# Mutating a minibinder against the toxin RelE

The target is RelE, the toxin of a bacterial addiction module. Its site is a sheet of strands mixing hydrophobic and charged side chains, bordered by loops and a helix.

Target sequence: MSRWRIEFDDRAAKQFRRLGVVDQKRVRSFLDDRVLQSDDPRVLGKSLSGPMAGLWRYRVGDLRIVVRIEHDVLVVYVVAIDDRSRVYR

Starting binder, 94 residues: MTKEEARKRIVKLAEKLLKENAIEVPSTEKEKEEFKKNAVELESEDGNIYYIKLEMKDGGKTKIANVLVGGKVYLIKISSYIFTDFIQLFLVLE

This is the structural model for those sequences.
Amino acid sequence: MSRWRIEFDDRAAKQFRRLGVVDQKRVRSFLDDRVLQSDDPRVLGKSLSGPMAGLWRYRVGDLRIVVRIEHDVLVVYVVAIDDRSRVYR
Amino acid sequence: MTKEEARKRIVKLAEKLLKENAIEVPSTEKEKEEFKKNAVELESEDGNIYYIKLEMKDGGKTKIANVLVGGKVYLIKISSYIFTDFIQLFLVLE
């Protein structure tokens, strides 16, 4: 049983719901099967620096998932989902 | 989106926010140098140099853009929408 839990910021939840079904499944599987099963979710990602210092990023296909990892309450808080292949508007 | 386009959008977003509810935070020169140390320099069309750091407080409930420009540090509380916009733009620069 994972002791970690995943929470989504409101904007990140909207971004998730707008993904295609294949990408939703990839993201859900990564979070549920890799992140939640990890003793330390940091090892699966990259620490961000500069303007985003204190945040972490995962890669899932062409998607980047930006999170804040709260060790004291064992929460991986999803802040943003970015699709590298999408034209920015 | 190119890195140059992302830089311009970041600066324009910061300029807009500074006109709204920005609070100047008294800062020493040492604190300003620490602010710049790990930041990316962003130049406006007017030649002003911006440094921006994102911050989350209260377990993520409060989102802040910290902006150093013109030798002054500003704190700006921002929405989740704007916070995510900054994140996406900064990811282009990665």

All structures and binding effects described here are predicted by computation, not measured. Each round mutates the parent sequence, the best binder so far, and is compared with it.

## Round 1: F83L

F83, in the binder's third helix, rests against target V79. With leucine, the modelled interaction is about as strong as before. L83 still reaches V79, so an aromatic ring seems unnecessary for this hydrophobic contact.

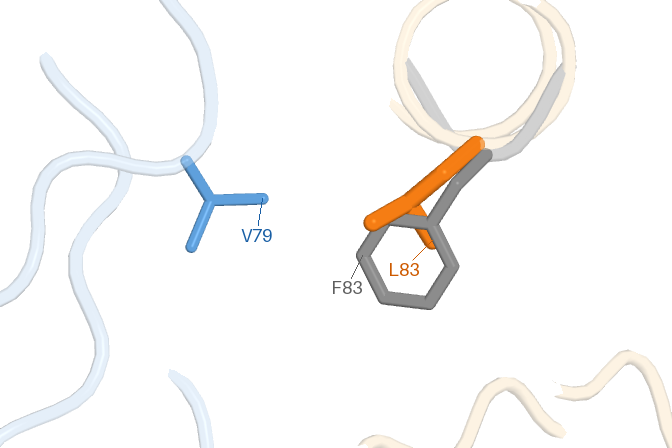
F83L beside target V79, with the old side chain gray, the new one orange and target residues blue. Only one of the repeated predictions is pictured each time, with dashes for its possible hydrogen bonds; some don't hold up in repeat predictions, and the text doesn't count them.

## Round 2: A22G

Binder A22 lies in a loop, without lasting target contact. The modelled interface holds level. Glycine makes no contact either, and the missing methyl group appears to matter little.

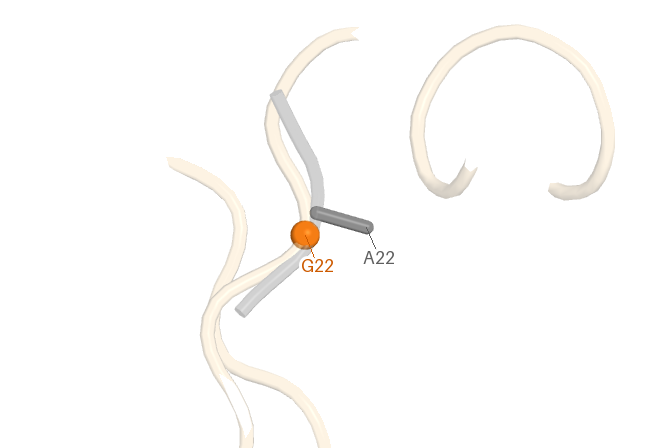
A22G, with no target residue close enough to draw.

## Round 3: E94A

The binder's last residue, E94, only grazes target K46 and L48. The modelled interaction gets weaker, and E94 stays. Alanine makes no stable contact; the cost may come from removing a negative charge near K46.

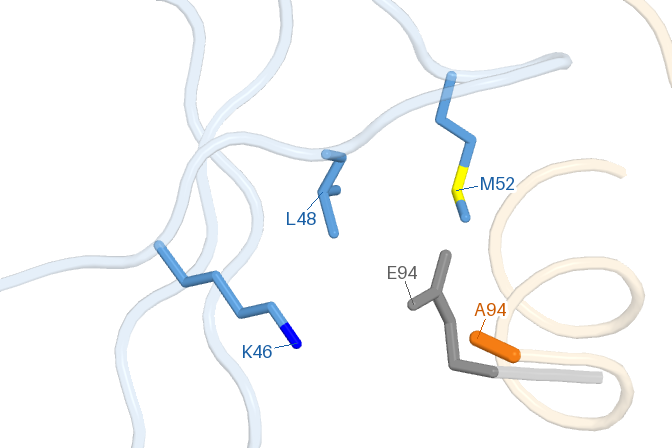
E94A with target K46, L48 and M52.

## Round 4: M56I

M56, on the binder's second strand, lies against target R68, Y77 and V79, and its backbone hydrogen-bonds to R68. The mutation leaves the modelled interface essentially unchanged. Isoleucine keeps contact with R68 and Y77 but loses V79 and the hydrogen bond, suggesting some latitude in hydrophobic shape.

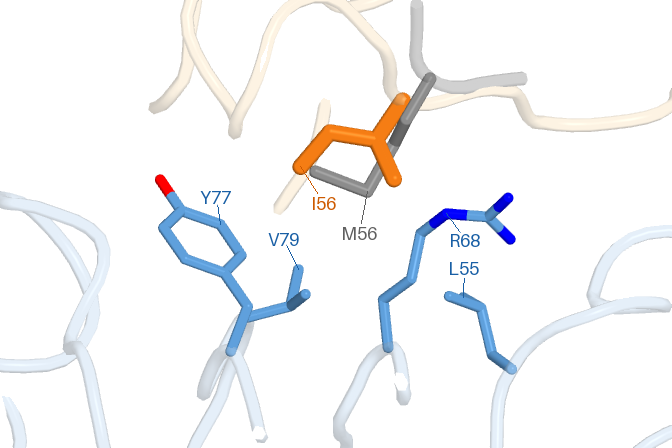
M56I with target L55, R68, Y77 and V79.

## Round 5: R9F

In the binder's first helix, R9 brushes target R89. The modelled interaction neither strengthens nor weakens appreciably. Phenylalanine finds no regular partner, as might be expected at the fringe of the site.

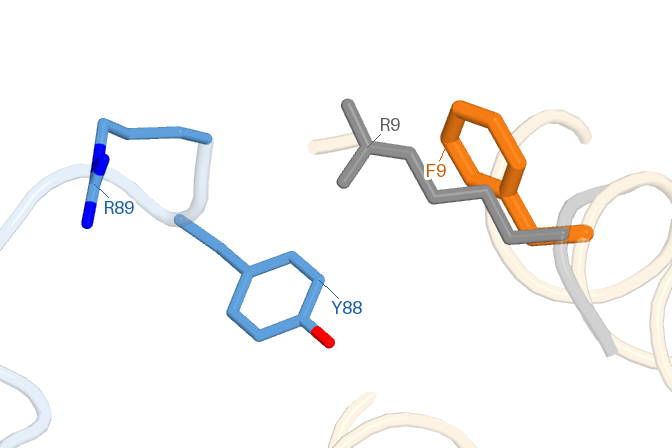
R9F with target Y88 and R89.

## Round 6: S80T/I87L

Both positions belong to the binder's third helix. S80 hydrogen-bonds to target D9, while I87 nestles among target M52, V66 and A80. The modelled interface deteriorates, and the pair is dropped.

The binder can no longer be placed reliably, so new contacts cannot be read. Leucine's different branching may fit the hydrophobic patch poorly, or threonine's extra methyl may crowd its surroundings; neither mutation is tested alone.

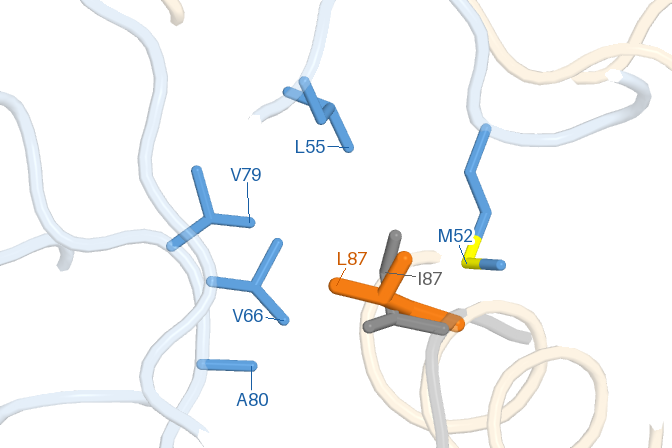
I87L with target M52, L55, V66, V79 and A80.

## Round 7: Q88K/F90L

Along the same helix, Q88 skims target R11, Q15, I81 and D82, and F90 covers target P51 and M52. Together the mutations make little difference to the modelled interaction. K88 leans on D82 without a salt bridge, L90 retains the phenylalanine's partners, and binder K53 meets target P51. Leucine seems adequate, although opposing effects could cancel.

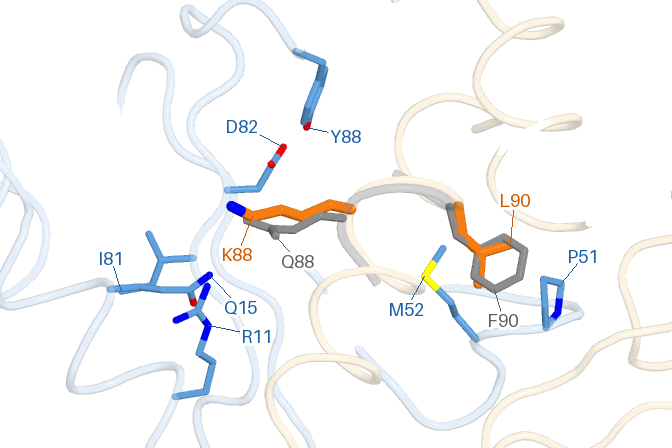
Q88K/F90L with target residues including P51, M52 and D82.

## Round 8: G59R/Y81K

Binder G59, in a loop, scarcely reaches target E70. Y81, in the third helix, lies against target R11 and hydrogen-bonds to it through the backbone. The modelled interaction gets stronger, and this double mutant becomes the parent sequence.

R59 forms salt bridges with target E7 and E70, despite the positive target R5 nearby. K81 still touches R11, but loses the hydrogen bond and brings like charges together. Elsewhere, binder M56, S80 and I87 give up contacts with target R68, D9 and A80, respectively. The salt bridges plausibly outweigh these costs, but the gain belongs to the pair.

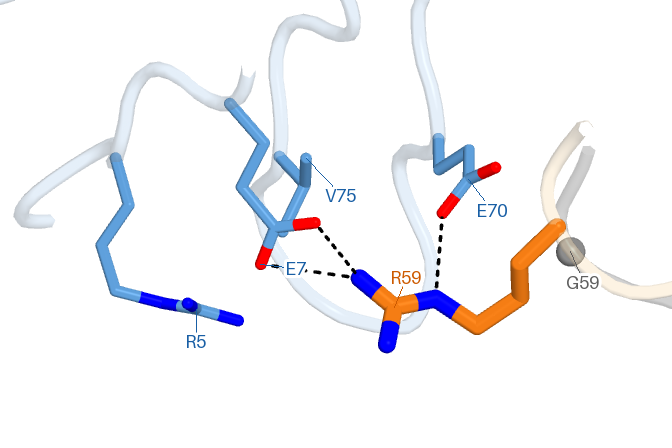
G59R with target R5, E7, E70 and V75.

## Round 9: I52V

I52, on the binder's second strand, has only marginal contact with target P51. The modelled interface is much the same with valine, which stays equally marginal. Binder K53 gains contact with P51 and binder S80 recovers its hydrogen bond to target D9, without evident benefit.

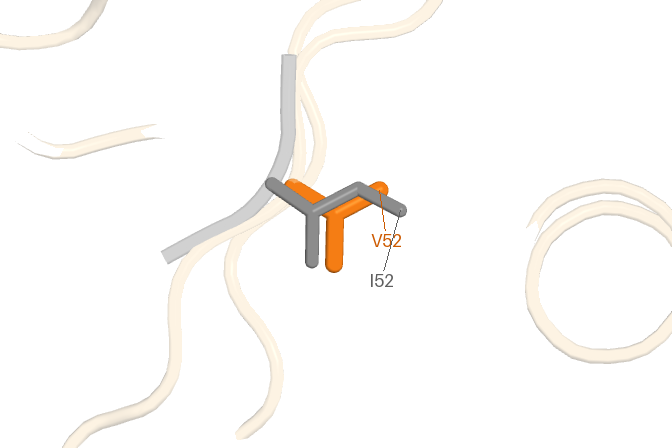
I52V, with no target residue within drawing range.

## Round 10: D85E

D85, in the binder's third helix, initially formed a salt bridge with target R11 but has no persistent partner in the current parent sequence. No clear change in the modelled interaction follows. The longer glutamate finds no partner either, although binder K81 is no longer charge-to-charge with R11.

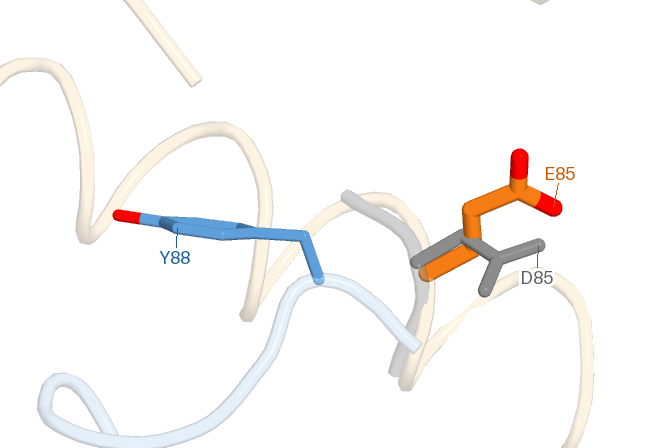
D85E beside target Y88.

## Round 11: R9K

Binder R9 now lacks any consistent target contact. Lysine leaves the modelled interface where it was and is likewise unengaged. Since phenylalanine was also tolerated, this first-helix position seems largely indifferent to side-chain chemistry.

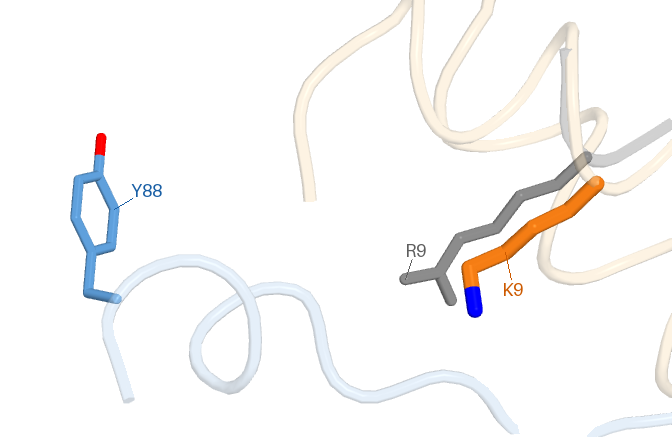
R9K beside target Y88.

## Round 12: A65L

A65, on the binder's third strand, makes no sustained contact with the target. The modelled interface improves, and L65 joins the parent sequence.

Leucine does not engage the target either. Elsewhere, binder K53 meets target P51, binder R59 pairs with target D72, and binder S80 bonds to target D9, while binder E94 loses a salt bridge it had acquired with target K46. These shifts do not clearly explain the gain, as the K53 and S80 contacts also appeared in round 9. Leucine may instead fill space within the binder and steady its fold.

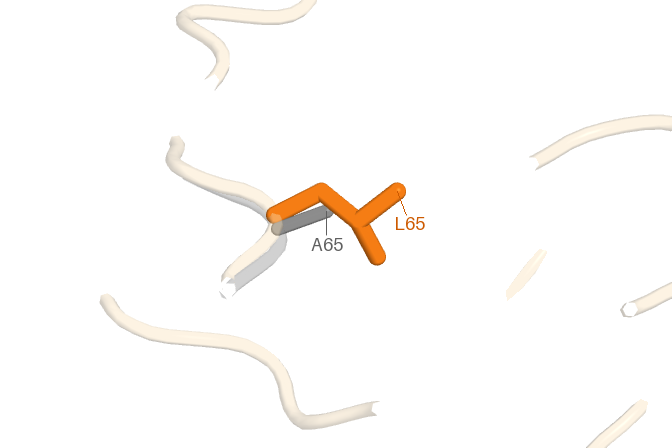
A65L, with no target residue near enough to show.

## Round 13: V92I

V92, late in the binder's third helix, has no regular target partner. The strength of the modelled interaction is about the same. Isoleucine reaches target V87, while binder R59 loses its bridge to target D72; these changes may offset each other, or both may be minor.

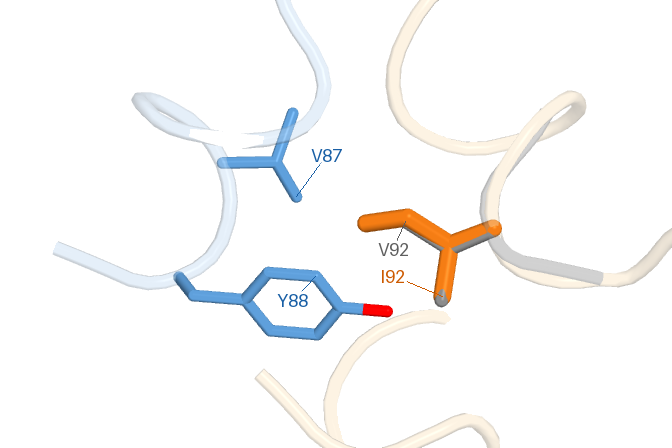
V92I with target V87 and Y88.

## Round 14: M56L

Binder M56 now sits against target Y77 and V79. Again the modelled interface holds steady. Leucine trades those partners for side-chain contact and a backbone hydrogen bond with target R68, and binder E94 regains its bridge to target K46. Methionine, isoleucine and leucine thus appear to serve similarly on this strand.

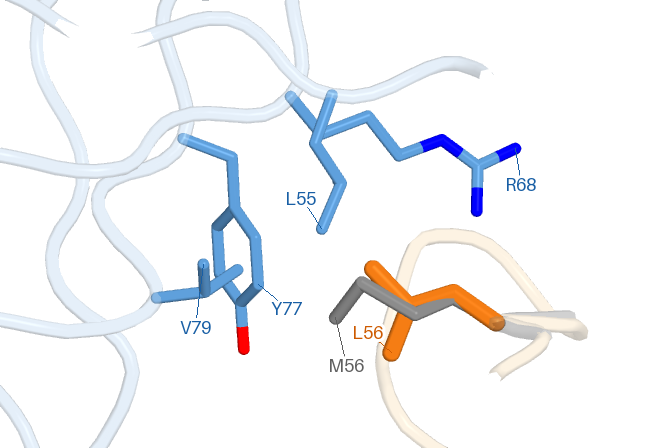
M56L with target L55, R68, Y77 and V79.

## Round 15: A39Y

A39, in a binder loop, lightly touches target G50 and P51. With tyrosine the modelled interaction gets weaker, so alanine is retained. The ring gains no firmer contact, and binder K53 loses its hold on P51. The added bulk may disturb how the binder meets this target loop.

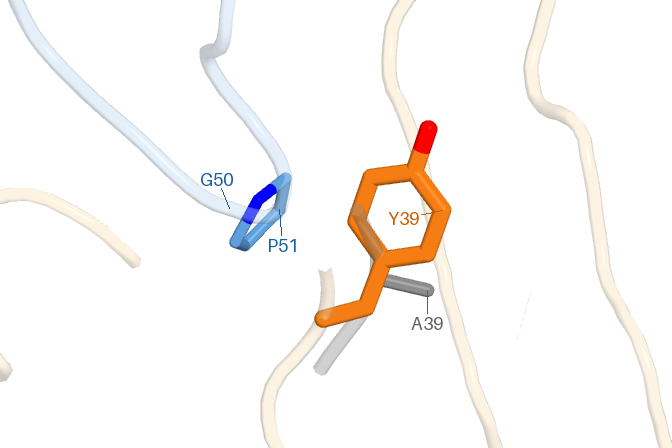
A39Y with target G50 and P51.

## Round 16: Q88S

In the current parent sequence, the helical Q88 rests against target D82. The modelled interface improves, and serine is carried forward.

S88 hydrogen-bonds to D82. Binder S80 also gains contact with target R11, and binder E94 bridges to target K46, while binder R59 and L91 lose target D72 and R64, respectively. A short hydroxyl side chain probably meets the carboxylate more neatly than the longer glutamine, or the lysine tried alongside F90L.

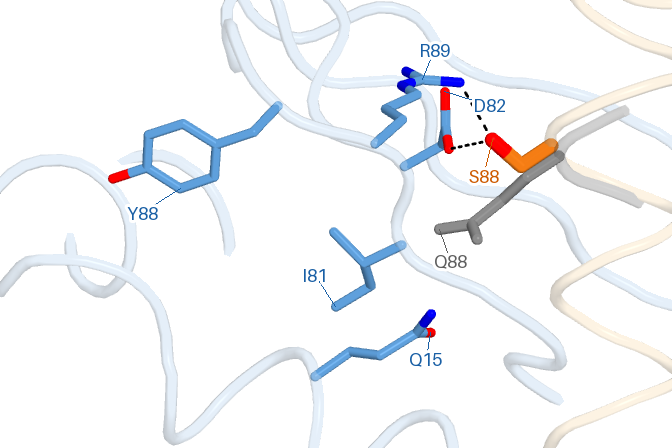
Q88S with target Q15, I81, D82, Y88 and R89.

## Round 17: K81R/E94Q

Binder K81 lies against the like-charged target R11, and the terminal E94 forms a salt bridge with target K46. The modelled interface deteriorates, leaving the parent sequence in place.

R81 stays near R11's charge but no longer nestles against it. Q94 loses the bridge and touches target M52 instead. Either mutation could be responsible, although the E94A result also points to the value of a negative side chain here.

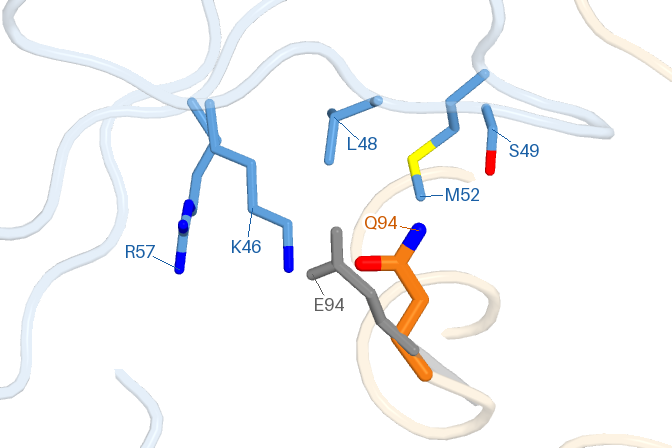
E94Q with target K46, L48, S49, M52 and R57.

## What the target wants from a binder

The best design, from round 16, carries G59R/A65L/Y81K/Q88S. Its modelled interaction is far stronger than that of the starting binder, and its interface is predicted with confidence.

Final sequence: MTKEEARKRIVKLAEKLLKENAIEVPSTEKEKEEFKKNAVELESEDGNIYYIKLEMKDRGKTKILNVLVGGKVYLIKISSKIFTDFISLFLVLE

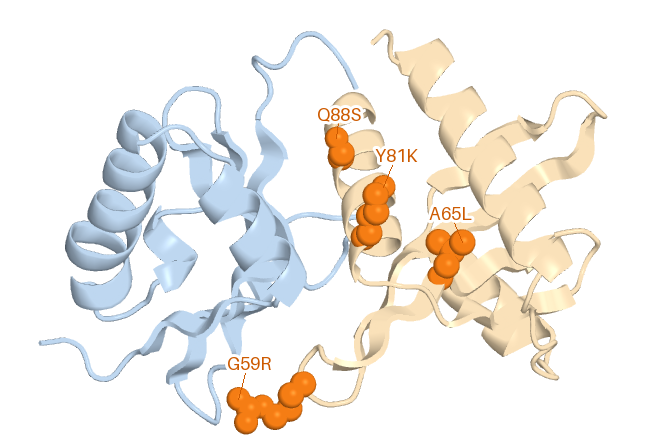
The final complex, with the target pale blue, the binder pale orange and side chains that differ from the start as orange spheres.

The predictions favor a hydrophobic helix face, with binder F83, I87, F90 and L91 covering target V79, A80, V66, M52 and P51. Leucine appears acceptable at 83 and 90. Alongside, binder L54 makes a backbone hydrogen bond with target P51, and binder position 56 accepts several aliphatic side chains near target Y77.

Around this center, the predictions favor complementary polar groups: a small hydroxyl at binder 88 for target D82, an acid at binder 94 for target K46, and arginine at binder 59 for target E70, the last tested only with Y81K. Binder K63 pairs with target D9 but was never varied. Leucine is preferred to alanine at binder 65, apparently for indirect reasons.

The changes to avoid, by these predictions, are a bulky ring at binder 39, removal of the charge at 94, and the combinations S80T/I87L and K81R/E94Q.